A histidine on a loop of the target, bacterial dihydrofolate reductase, lay at the heart of this site, where a loop and a helix of the binder converged on it. The binder was an 81-residue miniprotein with three helices. All structures and changes in binding described here came from a computer model judging predicted interfaces, and none was measured.

Target sequence: MRKISVIAAMSKNNVIGIDNTLPWHISDDLKRFKKLTINHPIIMGRKTFDSIGKPLKDRQNIVISRNRDLTINGVTIVNSLEEAINITSDQPNIFIIGGEQIYEMAMPIATHLYLTEVSLFIDGDAFFPKYRKDEWVVAESVPGKTVDNIDYCFVDLIKKTTRL

Starting binder: QRRPLSVPYRDEARVLRRARERFARVMREPGTGDPEYIARVIDEIAAEIARAFAGAGPDAPDHTERVIYHFLAYVHMFLNF

A model of the two together, with the target as the first chain:
Amino acid sequence: MRKISVIAAMSKNNVIGIDNTLPWHISDDLKRFKKLTINHPIIMGRKTFDSIGKPLKDRQNIVISRNRDLTINGVTIVNSLEEAINITSDQPNIFIIGGEQIYEMAMPIATHLYLTEVSLFIDGDAFFPKYRKDEWVVAESVPGKTVDNIDYCFVDLIKKTTRL
Amino acid sequence: QRRPLSVPYRDEARVLRRARERFARVMREPGTGDPEYIARVIDEIAAEIARAFAGAGPDAPDHTERVIYHFLAYVHMFLNF
Repeated sequence: MRKISVIAAMSKNNVIGIDNTLPWHISDDLKRFKKLTINHPIIMGRKTFDSIGKPLKDRQNIVISRNRDLTINGVTIVNSLEEAINITSDQPNIFIIGGEQIYEMAMPIATHLYLTEVSLFIDGDAFFPKYRKDEWVVAESVPGKTVDNIDYCFVDLIKKTTRL
Repeated sequence: QRRPLSVPYRDEARVLRRARERFARVMREPGTGDPEYIARVIDEIAAEIARAFAGAGPDAPDHTERVIYHFLAYVHMFLNF
């Protein structure tokens, strides 16, 4: 069964960004992100790609842009999420990595959520979409704490099949 | 109580975004494998961050330190991931 995975980190008030930057630095989250995504396609919006600043190694980097003339070395440009999913149809695992609009489009088709819930309240300008938690089963929940005492939790969720 | 280094204020985000964009742009140019050149670029951007907060009154050092912390975390990610 193909996995369409959403991976995201968010505050208690669902903030995922401030002015196209990540509002925290959590080294364990970066390590988890790499471990989960390495050797799989990653799908993102143009603003998320610009925030990262380069294609990430050992992963097919797919950027959704409505600009048909856009070319970026090391990046596959597509015009829609549907196109991204179609060109990766032979891949058993794909990861949607943001931002806000791309997450919103992905939630109806996502099979897995890999979330990092950061115990902070942040005044930000980009948000993870609301979703029906009763449509998801928590497969794993791993609490953590940063060296400067910020609590967080890695939460893995799987879409309930009986809801289809 | 002071905000942890790892959690920026909203108004710091613009300065951080510009610093990250400048670093990424320089690193995409050919011939940027020289560690001493990379170190010089980092130092120049850190100085630019400090200048961005020079008029921020008594909180300027706190803003500067926090943004440099996040900029250096980004550089580490960029060079190693």

Each step mutated the working design, the best one so far, and was compared with it.

## Step 1: Leu5, Arg28 and Phe81

The binder's Leu5 went to Ile, Arg28 to Val and Phe81 to Tyr. Leu5 had grazed target Asp148, Arg28 had hydrogen-bonded to the Gly53 backbone, and Phe81 had rested against Lys34. The variant was less likely to bind, by the model, and could not be placed reliably. Valine cannot replace arginine's hydrogen bond, though any of the mutations could have been responsible.

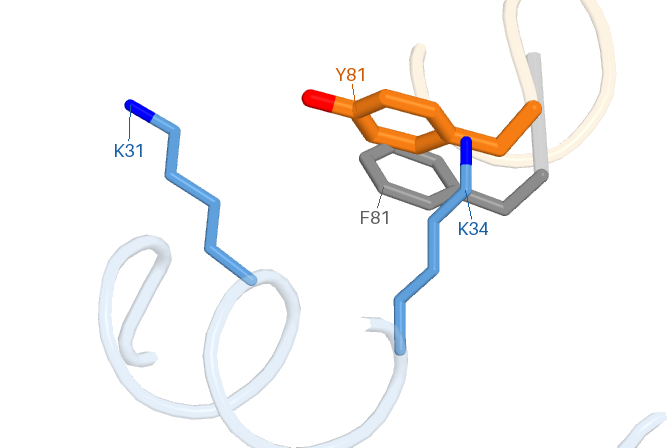
Phe81 to Tyr near target Lys31 and Lys34, with the old side chain gray, the new one orange and target residues blue. These views use one predicted model apiece and draw its polar contacts as dashes; the text follows the consensus of the predictions, so the two can differ.

## Step 2: His70

Binder His70, which lay against target Trp24 and His25, was changed to Phe. This was expected to hurt, and no dependable pose emerged. Phenylalanine is also aromatic, so histidine's smaller size or polar nitrogens may have mattered.

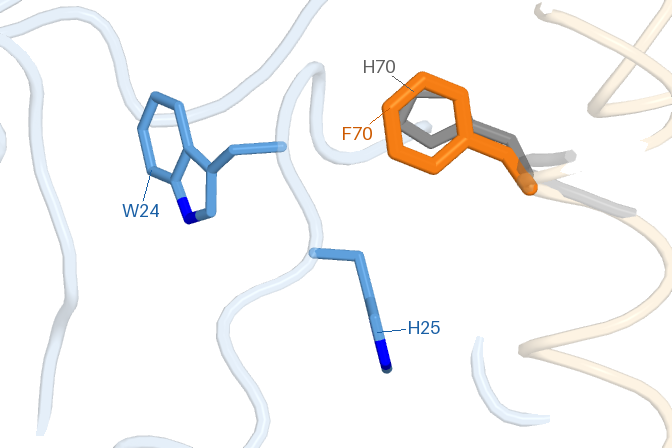
His70 to Phe beside target Trp24 and His25.

## Step 3: Arg17

Arg17 to His altered a first-helix residue that had lain along target Asp19 in a salt bridge. Predicted binding weakened, and the pose became uncertain. Histidine is shorter and mostly uncharged, so it probably could not sustain the pairing.

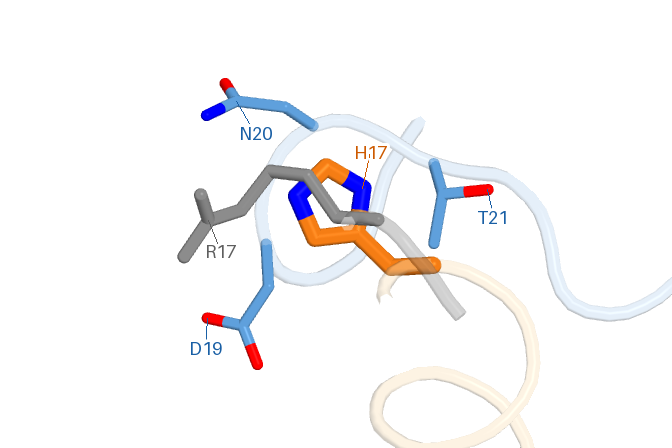
Arg17 to His with target Asp19, Asn20 and Thr21.

## Step 4: Arg10

The mutation was Arg10 to Leu. This arginine had touched target Ile18, hydrogen-bonded to the backbones of Asp123 and Gly124, and formed salt bridges with Asp123 and Asp125. The model judged binding less likely and settled on no clear arrangement. Leucine offers a greasy surface, but presumably this acidic patch needed charge and hydrogen-bond donors too.

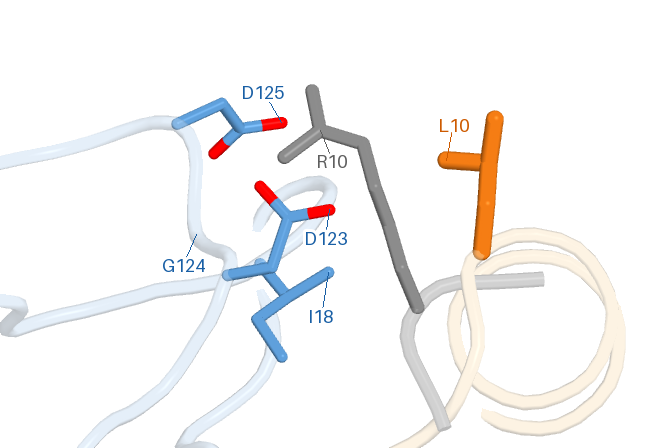
Leu in place of Arg10, laid onto the earlier pose near target Ile18, Asp123, Gly124 and Asp125.

## Step 5: Ser6

In the binder's N-terminal loop, Ser6 went to Leu. Its backbone had hydrogen-bonded to target His25 and Asp148, and its hydroxyl to Asp148. The variant was predicted to bind more weakly, with no trustworthy pose. Losing the hydroxyl was a likely cause.

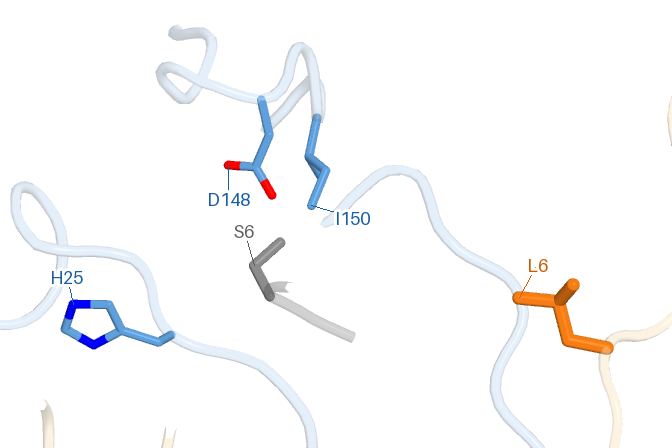
Ser6 to Leu, overlaid on the earlier pose with target His25, Asp148 and Ile150.

## Step 6: Glu48, Tyr69 and Phe78

This step combined Glu48 to Asp, Tyr69 to Phe and Phe78 to Tyr. Glu48, in the second helix, had no lasting target contact. Tyr69 had leaned on target His25, while Phe78 had covered Gly53 and Lys54 and made a backbone hydrogen bond to Lys54. Together the mutations were expected to hurt. The complex was too uncertain to show which of these conservative changes mattered.

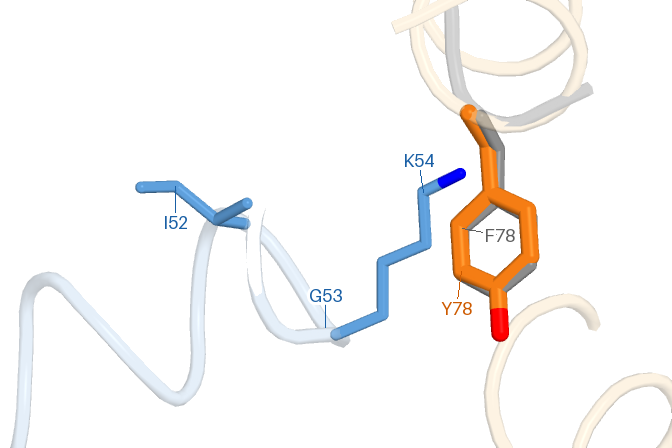
Phe78 to Tyr near target Ile52, Gly53 and Lys54.

## Step 7: Tyr74

Tyr74 to Phe removed a third-helix hydroxyl that had hydrogen-bonded to the backbone of target Ile52. By the model, binding became less likely, and the binder's position was unresolved. Since only the hydroxyl differed, that bond probably helped locate the helix.

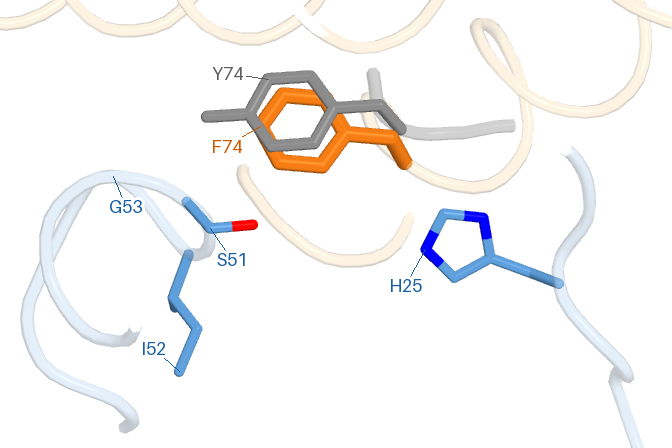
Tyr74 to Phe among target His25, Ser51, Ile52 and Gly53.

## Step 8: Pro8

The binder's Pro8, a loop residue resting on target Pro23, went to Asp. Weaker binding was predicted, without a convincing pose. A carboxylate was probably a poor partner for the nonpolar ring of Pro23.

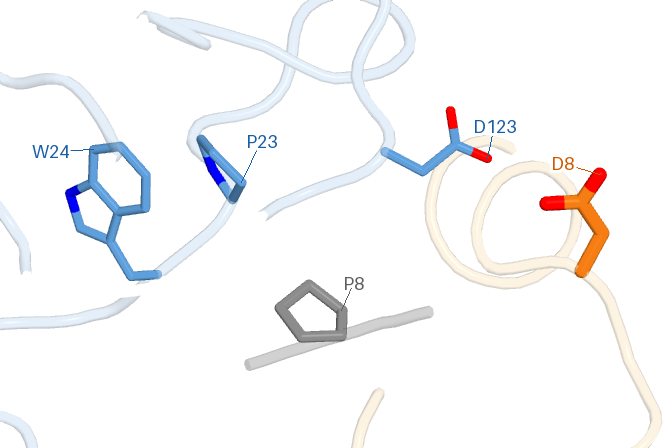
Pro8 to Asp, superimposed on the earlier pose near target Pro23, Trp24 and Asp123.

## Step 9: Pro4

Pro4 to His changed a binder loop residue that had only brushed target Asp148. The mutation was expected to hurt, and the model could not dock the variant with confidence. So light a contact did not explain this, although proline may have stiffened the loop.

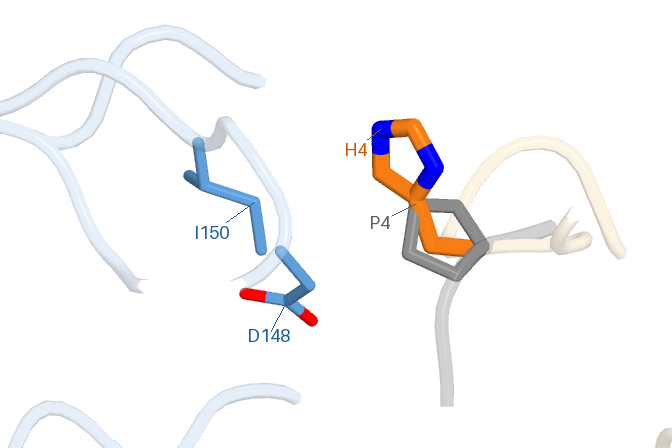
Pro4 to His beside target Asp148 and Ile150.

## Step 10: Glu36, Ala73 and Phe81

Glu36 went to Ala, Ala73 to Gly and Phe81 to Asn, all in what was still the starting binder. Glu36 had no steady partner on the target, Ala73 had sat against His25, and Phe81 against Lys34. This variant was more likely to bind, by the model, and became the working design.

Ala36 still had no regular contact, and Gly73 only skimmed His25. Asn81 hydrogen-bonded to target Arg59 and, through its backbone, to Lys54 and Lys57. Elsewhere, binder Met77 met Leu30, and Arg20 gained a bond to the Asn20 backbone and packing against Ser51. A small polar terminus plausibly suited this basic loop better than an aromatic one, but no mutation was tested alone.

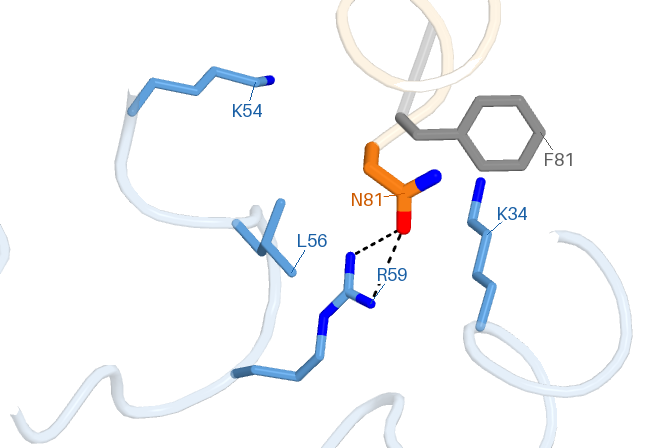
Phe81 to Asn with target Lys34, Lys54, Leu56 and Arg59.

## Step 11: Ser6

Binder Ser6, which held target Asp148 by both backbone and hydroxyl, now went to Ala. The variant was predicted to bind more weakly. Ala6 kept no steady contact. Binder Val7 left Leu120, Pro8 left Pro23 as Tyr9 moved against it, and Arg10 lost its salt bridge to Asp123. With both Leu and Ala faring worse, the hydroxyl appeared to anchor the loop.

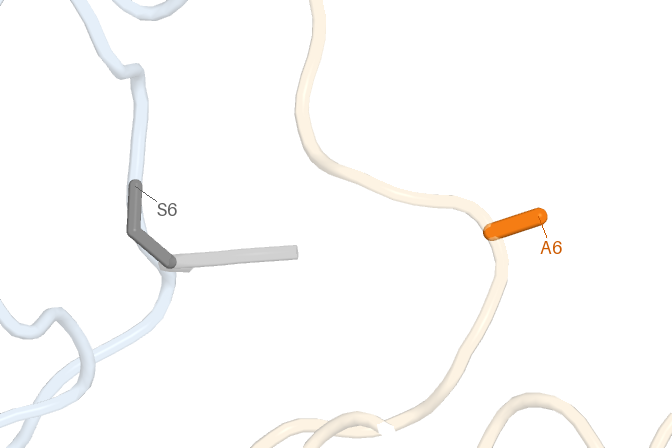
Ser6 to Ala, with the old binder laid onto the new pose and no target residue close enough to draw.

## Step 12: Leu5, Val7 and Arg14

The mutations were Leu5 to Ser, Val7 to Ala and Arg14 to His. Val7 had nestled against target Leu120 and Ile122, while Leu5 and Arg14 had been in only glancing contact with Asp148 and Asp19, respectively. The set was expected to hurt badly, and it yielded no reliable complex. Shrinking Val7 may have cost hydrophobic packing, though its share was not isolated.

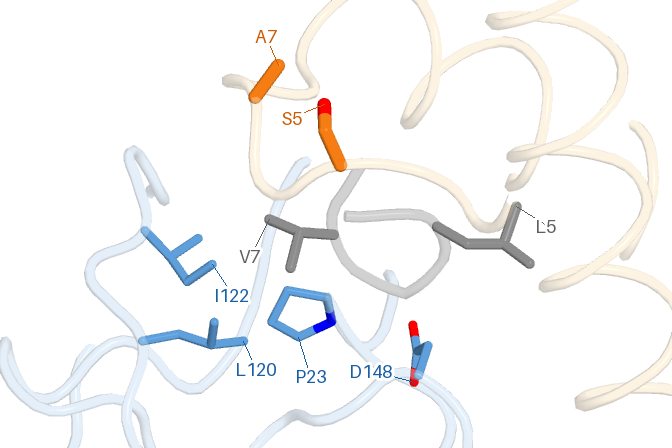
Val7 to Ala and Leu5 to Ser, laid onto the earlier pose near target Pro23, Leu120, Ile122 and Asp148.

## Step 13: Arg10, Leu16 and Arg20

In the first helix, Arg10 went to Met, Leu16 to Val and Arg20 to Tyr. Arg10 had engaged target Ile18 and the stretch from Asp123 to Asp125, and Leu16 had touched Thr21. Arg20 had hydrogen-bonded to the backbones of Asn20, Asp50 and Ser51. The model found binding far less likely and gave no firm placement. Losing both arginines' hydrogen-bond networks was a plausible cause, consistent with step 4, but the effects could not be separated.

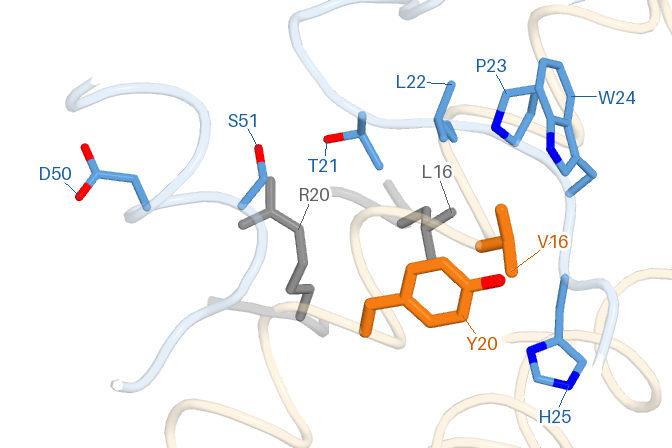
Arg20 to Tyr and Leu16 to Val near target Thr21 through His25, Asp50 and Ser51.

## Step 14: Leu5, Ala13 and Tyr69

Leu5 to Met came with Ala13 to Asp and Tyr69 to Leu. These binder residues had, respectively, grazed target Asp148, fitted against Ile18 and leaned on His25. Much weaker binding was predicted, and the pose was indeterminate. Asp13 would have put negative charge beside hydrophobic Ile18 and acidic Asp19, though losing the Tyr69 ring could also have contributed.

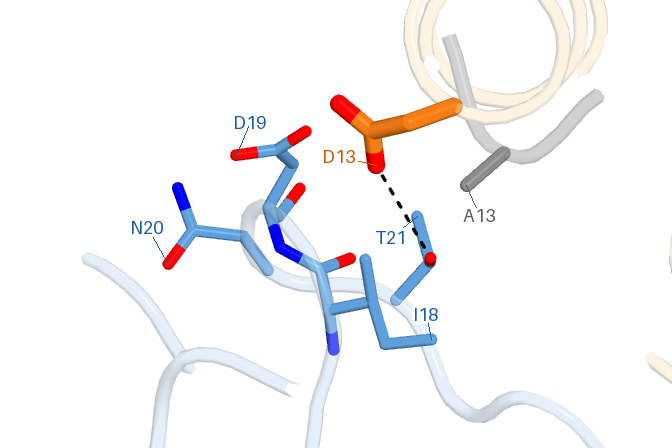
Ala13 to Asp near target Ile18, Asp19, Asn20 and Thr21.

## Step 15: Met77

Binder Met77, touching target Leu30 from the third helix, went to Phe. This was expected to help, and it was carried forward. Phe77 kept Leu30 and also reached Phe33 and Leu56, so the broad ring probably filled this hydrophobic patch more fully. Farther away, the Leu5 backbone gained a hydrogen bond to Asp148, and Arg20 one to Ser51.

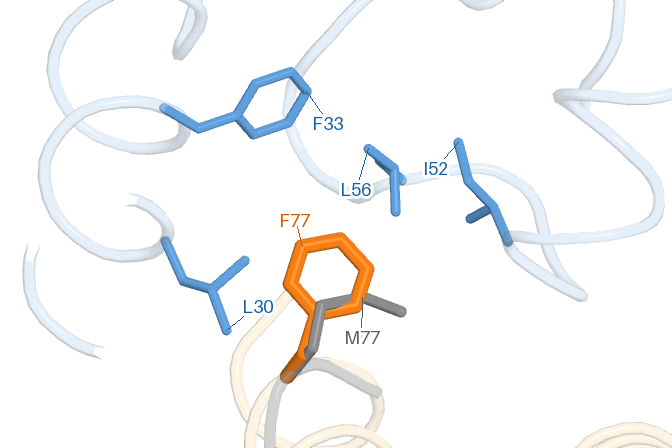
Met77 to Phe among target Leu30, Phe33, Ile52 and Leu56.

## Step 16: Pro8

Binder Pro8, still against target Pro23, was changed to Ile. The variant was predicted to bind much more tightly and became the working design. Ile8 kept the packing and added a backbone-to-backbone hydrogen bond with Pro23, while Arg20 traded a bond to Ser51 for one to Thr21. Proline lacks the backbone NH needed for the Pro23 bond. Aspartate has one yet fared worse in the earlier design, so the gain probably required a nonpolar side chain as well.

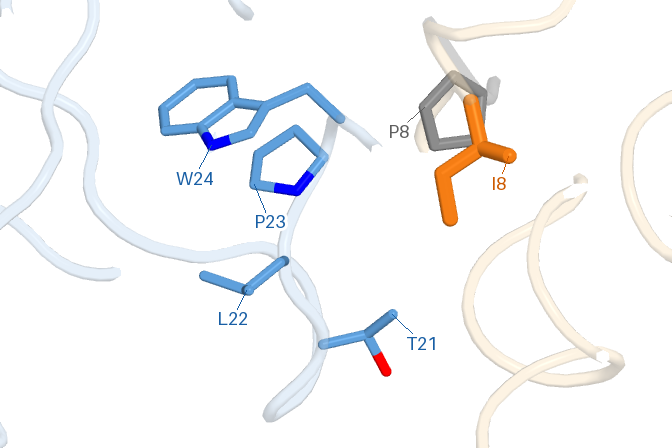
Pro8 to Ile beside target Thr21, Leu22, Pro23 and Trp24.

## What the target wanted

The best design overall carried Pro8 to Ile, Glu36 to Ala, Ala73 to Gly, Met77 to Phe and Phe81 to Asn. It had a confidently modelled interface and was far more likely to bind than the start, by the model.

Final binder: QRRPLSVIYRDEARVLRRARERFARVMREPGTGDPAYIARVIDEIAAEIARAFAGAGPDAPDHTERVIYHFLGYVHFFLNN

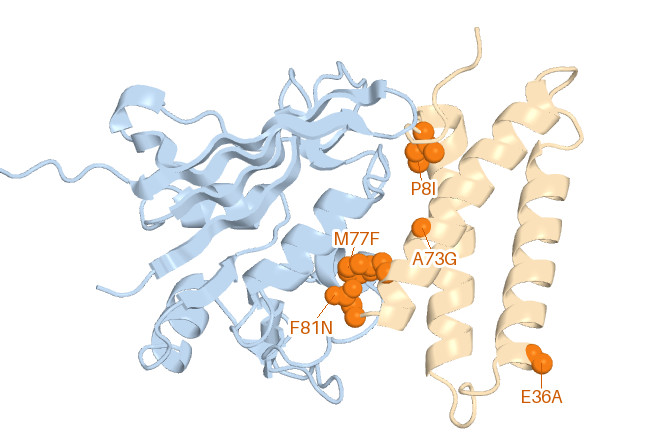
The final complex, with the target pale blue, the binder pale orange and side chains that differ from the start as orange spheres.

In the binder's N-terminal loop, the predictions favored a hydroxyl at position 6 for target Asp148, proline at 4, and a nonpolar residue with a free backbone NH at 8 for Pro23. Along the first helix, they favored arginines at 10 and 17 facing the target's aspartates. In the third helix, they favored histidine at 70 against Trp24 and His25, tyrosine at 74 for the Ile52 backbone, and an aromatic ring at 77 against Leu30, Phe33 and Leu56.

Support for Val7, Ala13, Arg20, Tyr69 and Asn81 was less direct, since those positions changed only in groups. The predictions argued against placing an acid beside the target's nonpolar residues, replacing the salt-bridging arginines, and removing the hydroxyls of Ser6 and Tyr74.